Interviewer: The target is a Phage-Barnase-EndoU-ColicinE5/D-RelE like nuclease 3 domain-containing protein from Clostridiaceae.

Target sequence: MKGYIRVGKIHSKVARLAGFNANGDVFASPGVYKHIRKRHFKQLGQNAIDNMTAIMKSILSSPDFIGHDPEKGATSIELVKKAGPFILLALEVDTENNYIYVASLYPLTEGKICSRLHSGRLIPLTSISEFKHLEKKIL

Starting minibinder: MKKYIKLASPKQVEYIQRLIRDEFRKGGEKGAEELRKIAHELLSPLFALIFEEIYQIVVAEEKKLLQ

Structure prediction before any mutation:
Amino acid sequence: MKGYIRVGKIHSKVARLAGFNANGDVFASPGVYKHIRKRHFKQLGQNAIDNMTAIMKSILSSPDFIGHDPEKGATSIELVKKAGPFILLALEVDTENNYIYVASLYPLTEGKICSRLHSGRLIPLTSISEFKHLEKKIL
Amino acid sequence: MKKYIKLASPKQVEYIQRLIRDEFRKGGEKGAEELRKIAHELLSPLFALIFEEIYQIVVAEEKKLLQ
Repeated sequence: MKGYIRVGKIHSKVARLAGFNANGDVFASPGVYKHIRKRHFKQLGQNAIDNMTAIMKSILSSPDFIGHDPEKGATSIELVKKAGPFILLALEVDTENNYIYVASLYPLTEGKICSRLHSGRLIPLTSISEFKHLEKKIL
Repeated sequence: MKKYIKLASPKQVEYIQRLIRDEFRKGGEKGAEELRKIAHELLSPLFALIFEEIYQIVVAEEKKLLQ
């Protein structure tokens, strides 16, 4: 895995709760940094682009929401953390080579968070700031 | 008493049901119990209560199917 950066780990508890069919180390390729910069610079801004690895590590260590892309099912896991904006880290498993890789990194609006909670795409973890907001949307 | 389940959307209930059902069918009551402990550890407090109510329903249903 030359040039790949280990950015964190998906623990088995998190994987099971998200319906993800893998756990273990997560890697970011040089290509994914280029992809994120090209596709999401305008939404992320310069500070996030300059600090992508640190942001990936932060999200993996303490996410506020988890889920998966419904089109990809059990081979995807999505982690979201509020760090100013809500930032989504998209991961996928390469089932042939048995490793977890970063697919993308991009912000979500609060409206997107709420709609994804409602649709079951995201579930809330022990996030204090979203507890009251979630109650409002459900009630 | 099933007062928290109604706070979840139908899609959220379906997702939680599927998680619990898959764990039960994979590892029986013990497998579902492990997922239950994970849910109480990691989910937000309100969502953990929602999860618990759905858990009781799904596990009871799965046990009946084994009879």

Designer: All structures and binding effects here are computed, not measured, and may be mistaken.

Interviewer: The first variant is Ala8Glu/Phe47Met. The binder's Ala8 has no steady partner, while its Phe47 rests on the target's Ile123 and Pro124. What happens?

Designer: This is expected to hurt badly, so the starting design remains our reference. Glu8 reaches the target's Leu139, but Met47 keeps only Pro124. A flexible chain may cover that patch less well than a ring.

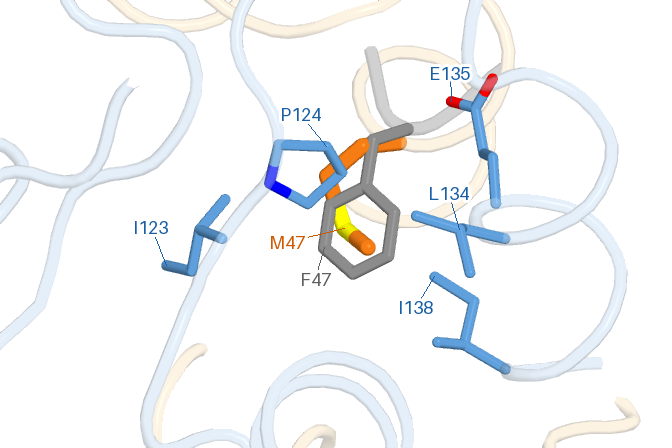
Phe47Met near Ile123 and Pro124, with the old side chain gray, the new one orange and target residues blue. The close-ups each come from a single predicted structure, whose polar contacts are dashed; the description keeps to bonds found in a majority of the models.

Interviewer: What about Ile38Glu/Phe47Val? Ile38, in the binder's second helix, lies against the target's Lys13 and Arg16.

Designer: It is expected to hurt severely. No reliable binding arrangement emerges, so I can only suspect that lost nonpolar surface matters.

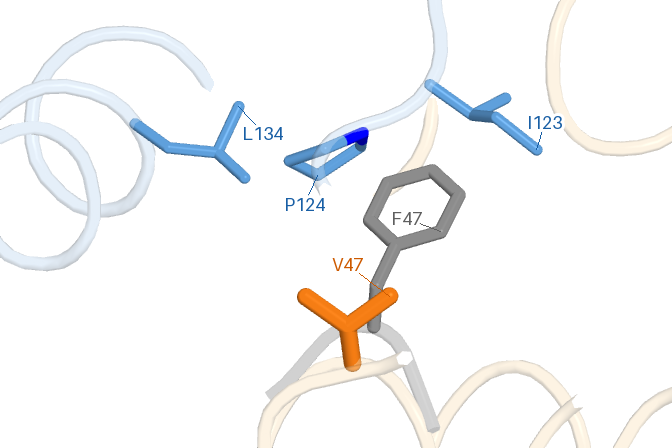
Phe47Val, overlaid on the reference pose, near the target's Ile123 and Pro124.

Interviewer: And Leu7Trp/Leu42Gln? Leu7 touches the target's Leu139. Leu42 nestles against the target's Lys13, Val14 and Leu17, with a backbone hydrogen bond to Thr126.

Designer: Again, the pair is expected to hurt greatly, and its placement is uncertain. Polar glutamine may suit that greasy site poorly, though tryptophan's bulk could also be responsible.

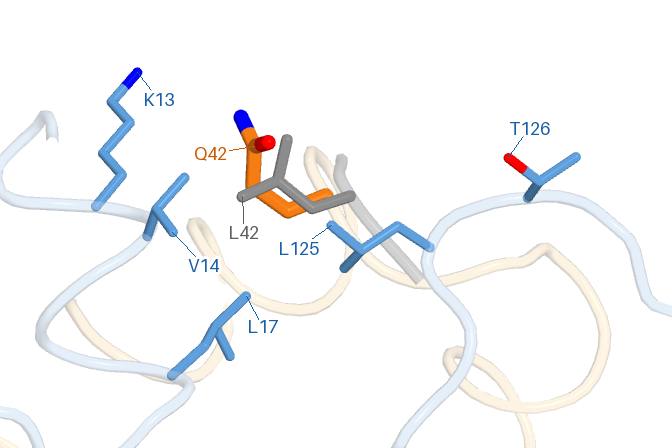
Leu42Gln among the target's Lys13, Val14, Leu17 and Thr126.

Interviewer: How does Ala39Ser/Phe47Tyr fare? Ala39 only grazes the target's Leu17, and Phe47 covers Ile123 and Pro124.

Designer: This one is expected to help and becomes the reference. Tyr47 keeps both partners, and Ser39 still grazes Leu17. Keeping the ring probably preserves the packing, but the contacts don't explain the gain.

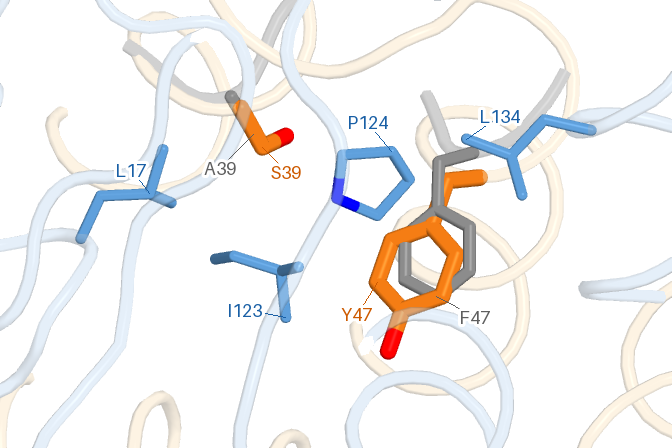
Ala39Ser/Phe47Tyr beside the target's Leu17, Ile123 and Pro124.

Interviewer: Take Lys11Arg/Tyr15Phe, in the first helix. Lys11 meets the target's Ser119. Tyr15 hydrogen-bonds to the target backbone at Leu17 and Ala18, and leans on His68 and Ile123.

Designer: Together they are expected to hurt a lot. Arg11 keeps Ser119, but Phe15 retains only His68. Without the hydroxyl it cannot make those backbone bonds, a plausible cause.

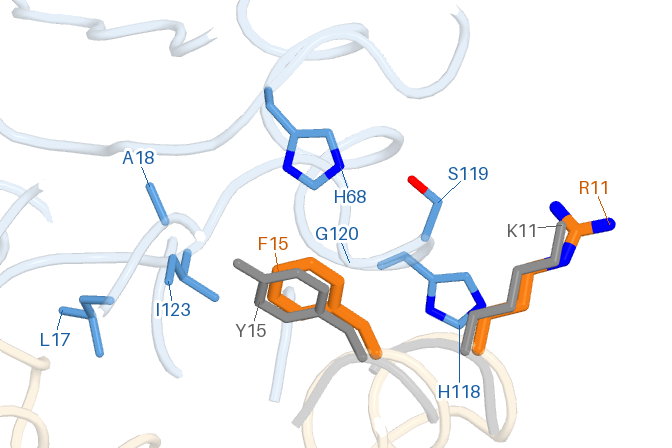
Lys11Arg/Tyr15Phe near the target's Leu17, Ala18, His68 and Ser119.

Interviewer: What of Leu35Phe/Ser44Thr? Leu35 contacts the target's Arg16 and Leu17. Ser44, in a loop, sits against the target's Pro124, bonding backbone to backbone.

Designer: That is expected to hurt considerably. Phe35 keeps its partners, while Thr44 gains a hydrogen bond to the target's Glu135 but loses the backbone bond. The binder's Leu19 also leaves Leu17. Added bulk may shift the fit.

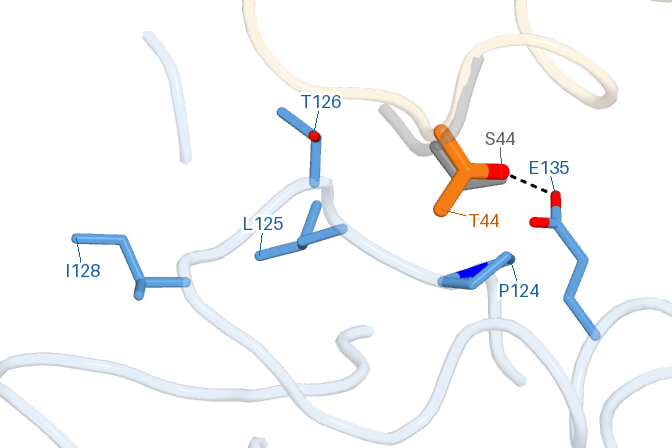
Ser44Thr near the target's Pro124 and Glu135.

Interviewer: And Gln12Arg/Leu43Tyr? Gln12 hydrogen-bonds to the backbone of the target's Leu117 and touches Leu117 and His118. Leu43, in the loop, contacts the target's Leu17 and Ile123.

Designer: They are expected to hurt heavily. Arg12 bonds to the target backbone at Leu117 and Leu122 but now packs against Gly120. Tyr43 keeps both partners, and the binder's Ile50 loses Leu139. Either larger residue might displace its neighbours.

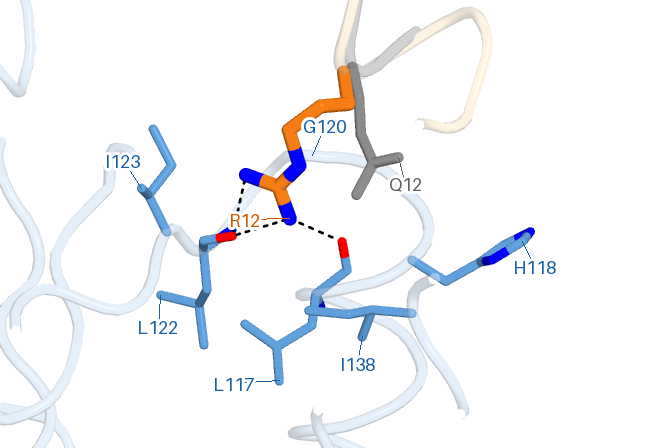
Gln12Arg near the target's Leu117, His118, Gly120 and Leu122.

Interviewer: How about Leu7Phe/Leu35Trp? Leu7 now just brushes the target's Leu139, and Leu35 lies on Arg16 and Leu17.

Designer: These are expected to hurt sharply, with no dependable pose. Both positions have now fared poorly with rings, perhaps through crowding, though always alongside another swap.

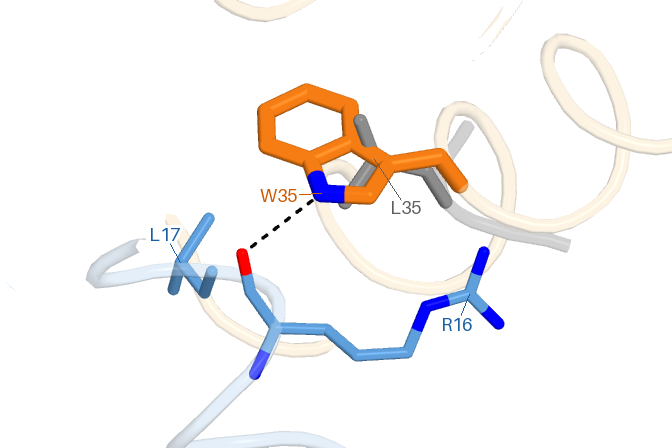
Leu35Trp beside the target's Arg16 and Leu17.

Interviewer: Consider Arg18Lys/Glu41Ser. Arg18 skims the target's His68, while Glu41 lies against the target's Lys13 and forms a salt bridge with it.

Designer: It is expected to hurt. Lys18 has no steady partner, and Ser41 merely grazes the target's Thr126. Losing the charge pair is the likelier reason.

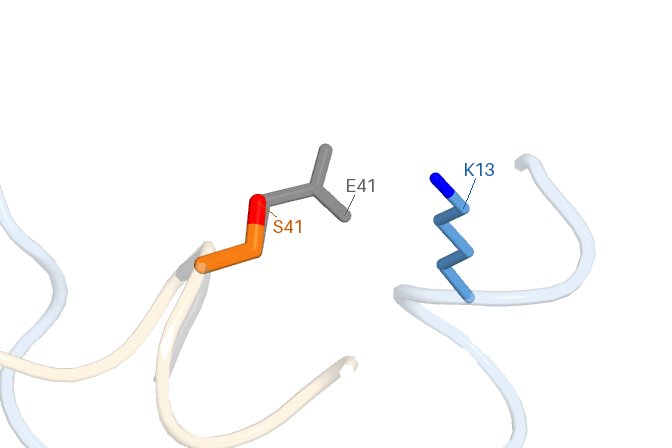
Glu41Ser beside the target's Lys13.

Interviewer: What does Leu19Phe/Leu42Arg do? Both leucines touch the target's Leu17, and Leu42 also meets Lys13, Val14 and Thr126.

Designer: The combination is expected to hurt badly. Phe19 adds the target's Gly19, but Arg42 loses Lys13 and Val14, and Tyr15 loses its bond to Leu17. A positive charge probably sits poorly in a nonpolar site beside lysine.

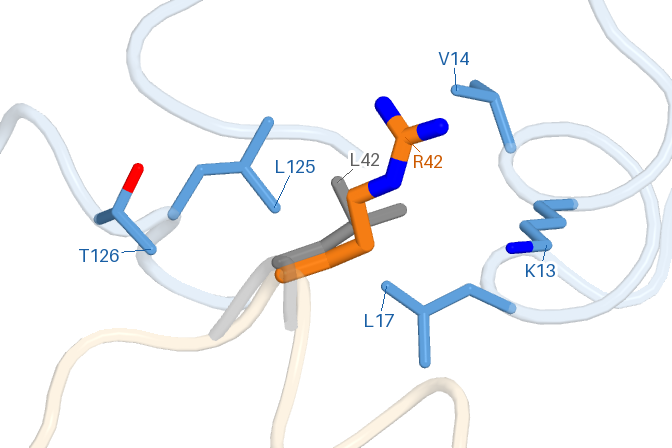
Leu42Arg among the target's Lys13, Val14, Leu17 and Thr126.

Interviewer: And Leu43Phe/Leu46Phe? Leu43 contacts the target's Leu17 and Ile123, while Leu46, in the third helix, contacts the target's Leu139.

Designer: They are expected to hurt substantially, and the pose becomes unreliable. As with tyrosine, a ring at 43 may be too big, but Phe46 could contribute.

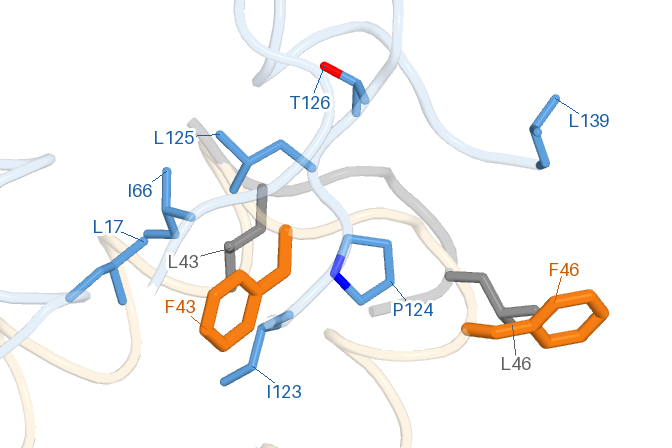
Leu43Phe/Leu46Phe near the target's Leu17, Ile123 and Leu139.

Interviewer: What about Tyr15Arg alone? The tyrosine bonds to the target backbone at Leu17 and Ala18 and touches His68 and Ile123.

Designer: It is expected to help, giving a new reference. Arg15 bonds to the target backbone at Gly120 and Arg121, and Gln12 gains a backbone partner in the target's Ile138. This position seems to favor hydrogen-bond donors, which tyrosine and arginine are and phenylalanine is not.

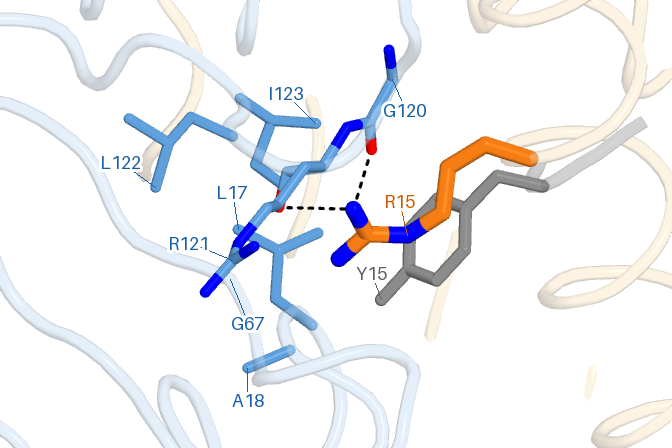
Tyr15Arg near the target's Leu17, Ala18, Gly120 and Arg121.

Interviewer: How does Glu41Pro/Leu43Met go? Glu41 pairs with the target's Lys13, and Leu43 spans Leu17 and Ile123.

Designer: That is expected to hurt greatly. The salt bridge disappears, Met43 keeps only Leu17, and Gln12 loses its Ile138 bond. Proline may also distort the second helix.

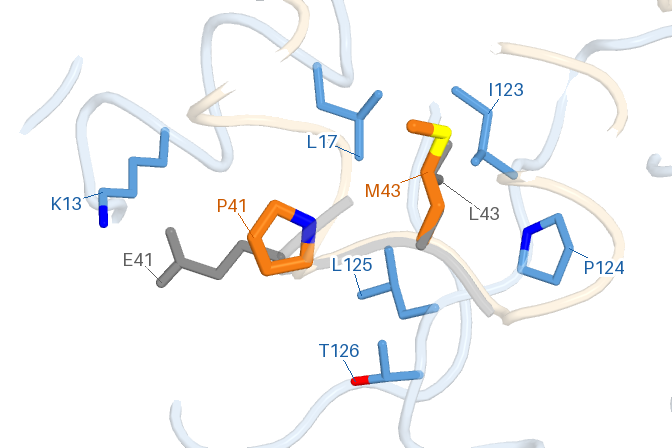
Glu41Pro/Leu43Met near the target's Lys13, Leu17 and Ile123.

Interviewer: And Gln12His/Ser39Val? Gln12 bonds to the target backbone at Leu117 and Ile138, while Ser39 scarcely reaches the target's Leu17.

Designer: These are expected to hurt severely. His12 gives up both bonds, shifting to the target's Ser119 and Gly120. Val39 still grazes Leu17, but the binder's Leu19 and Leu35 lose it. Glutamine's reach and amide may fit better than either histidine or arginine.

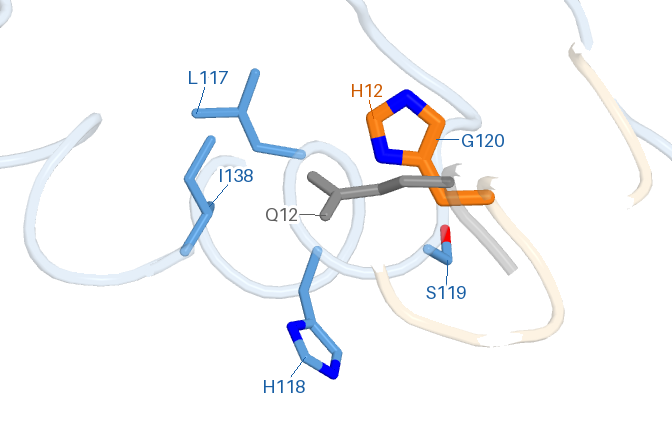
Gln12His near the target's Leu117, Ser119, Gly120 and Ile138.

Interviewer: What happens with Leu42Ile? That leucine packs against the target's Lys13, Val14 and Leu17 and bonds to Thr126.

Designer: On its own it is expected to hurt a great deal. Ile42 keeps Leu17 and the backbone bond but loses Lys13 and Val14. The two are isomers, so shape apparently matters as well as greasiness.

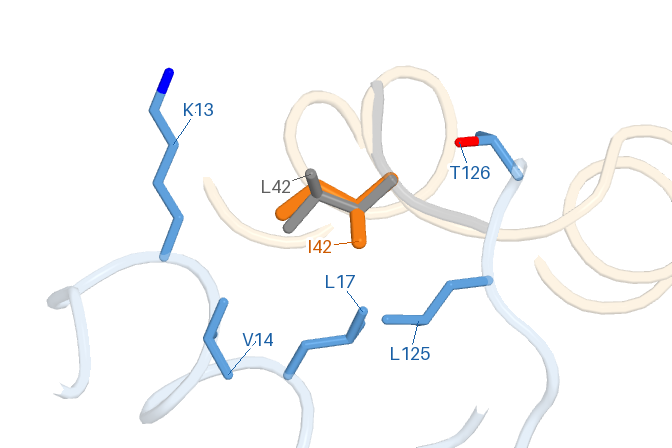
Leu42Ile among the target's Lys13, Val14, Leu17 and Thr126.

Interviewer: And Ser44Asp? The serine rests on the target's Pro124 and shares a backbone bond with it.

Designer: The swap is expected to hurt. Asp44 keeps both contacts but brings a negative charge near the target's Glu135, so repulsion is the probable cost.

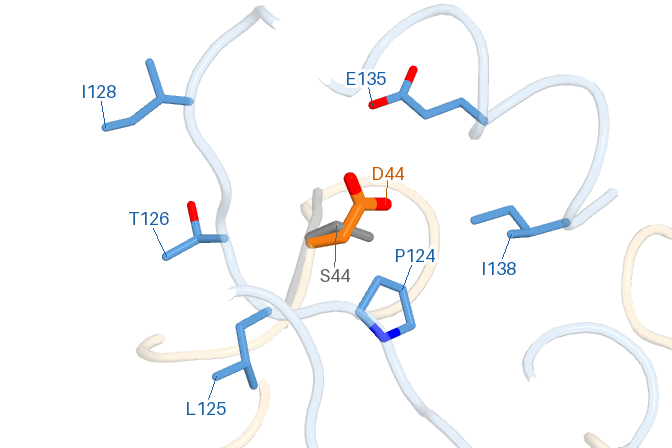
Ser44Asp near the target's Pro124 and Glu135.

Interviewer: What of Leu43Val/Ile54Val? Leu43 touches the target's Leu17 and Ile123, while Ile54, in the third helix, has no steady target partner.

Designer: The pair is expected to help and becomes the reference. Val43 keeps both partners, Tyr47 gains the target's Leu139, and the binder's Phe51 reaches Leu17. A smaller residue at 43 may let the third helix settle closer, though Val54 could share the credit.

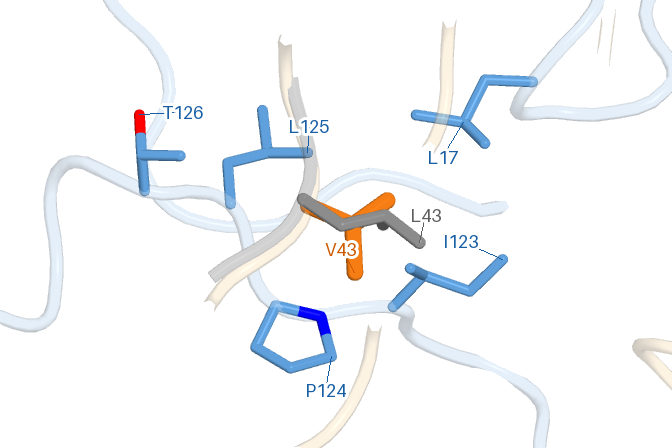
Leu43Val beside the target's Leu17 and Ile123.

Interviewer: How about Leu42Val/Tyr47Arg? Leu42 now packs against the target's Lys13 and Leu17, and Tyr47 covers the target's Ile123, Pro124 and Leu139.

Designer: It is expected to hurt heavily. Val42 loses Lys13, as isoleucine did. Arg47 bonds to the backbone of the target's Leu117 but sheds Ile123 and Leu139. That bond probably cannot make up for the lost packing.

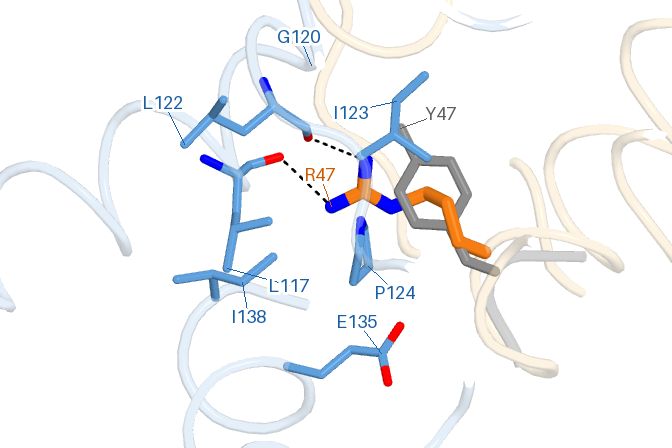
Tyr47Arg near the target's Leu117, Ile123 and Pro124.

Interviewer: And Glu23Leu/Glu41Lys? Glu23 forms a salt bridge with the target's Arg16, and Glu41 forms one with Lys13.

Designer: They are expected to hurt badly. Leu23 still touches Arg16, but both bridges vanish and Lys41 faces the like-charged Lys13. The likely cause is a poorer charge match to this basic helix.

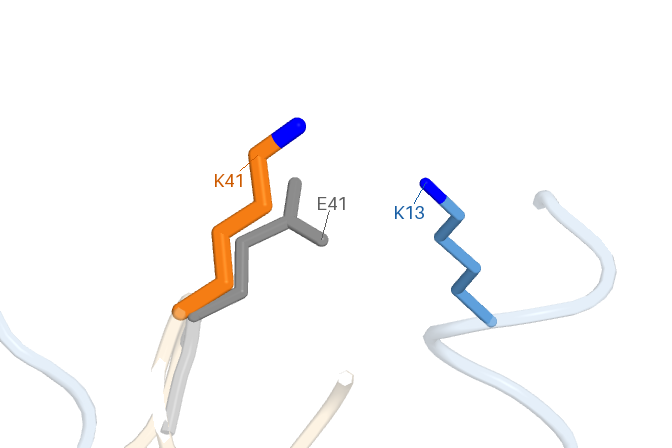
Glu41Lys beside the target's Lys13.

Interviewer: Which design comes out best?

Designer: The one carrying Tyr15Arg/Ala39Ser/Leu43Val/Phe47Tyr/Ile54Val. It is predicted to bind far better than the start, with a confidently modelled interface.

Its sequence: MKKYIKLASPKQVERIQRLIRDEFRKGGEKGAEELRKISHELVSPLYALIFEEVYQIVVAEEKKLLQ

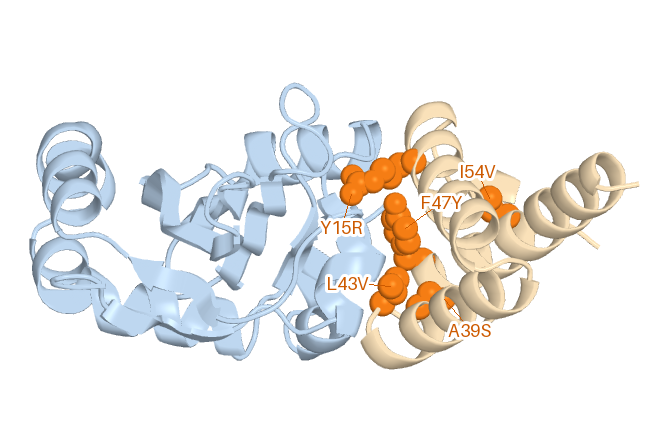
The final complex, with the target pale blue, the binder pale orange and the changed side chains as orange spheres.

Interviewer: What does this target want from a binder?

Designer: The predictions favor a closely fitted nonpolar centre: leucine at binder position 42, compact valine at 43, and an aromatic ring such as tyrosine at 47. These cover the target's Leu17, Ile123 and Pro124. Around them, the favored pattern is Gln12 and Arg15 hydrogen-bonding to the target backbone, small neutral Ser44 beside Pro124, and Glu23, Glu34 and Glu41 facing the target's Arg16 and Lys13.

They disfavor replacing Leu42, even with its isomer, and putting negative charge at 44. On the less certain evidence of paired swaps, they also argue against rings at 7, 35 and 43, removing the ring at 47, and giving up the salt bridges.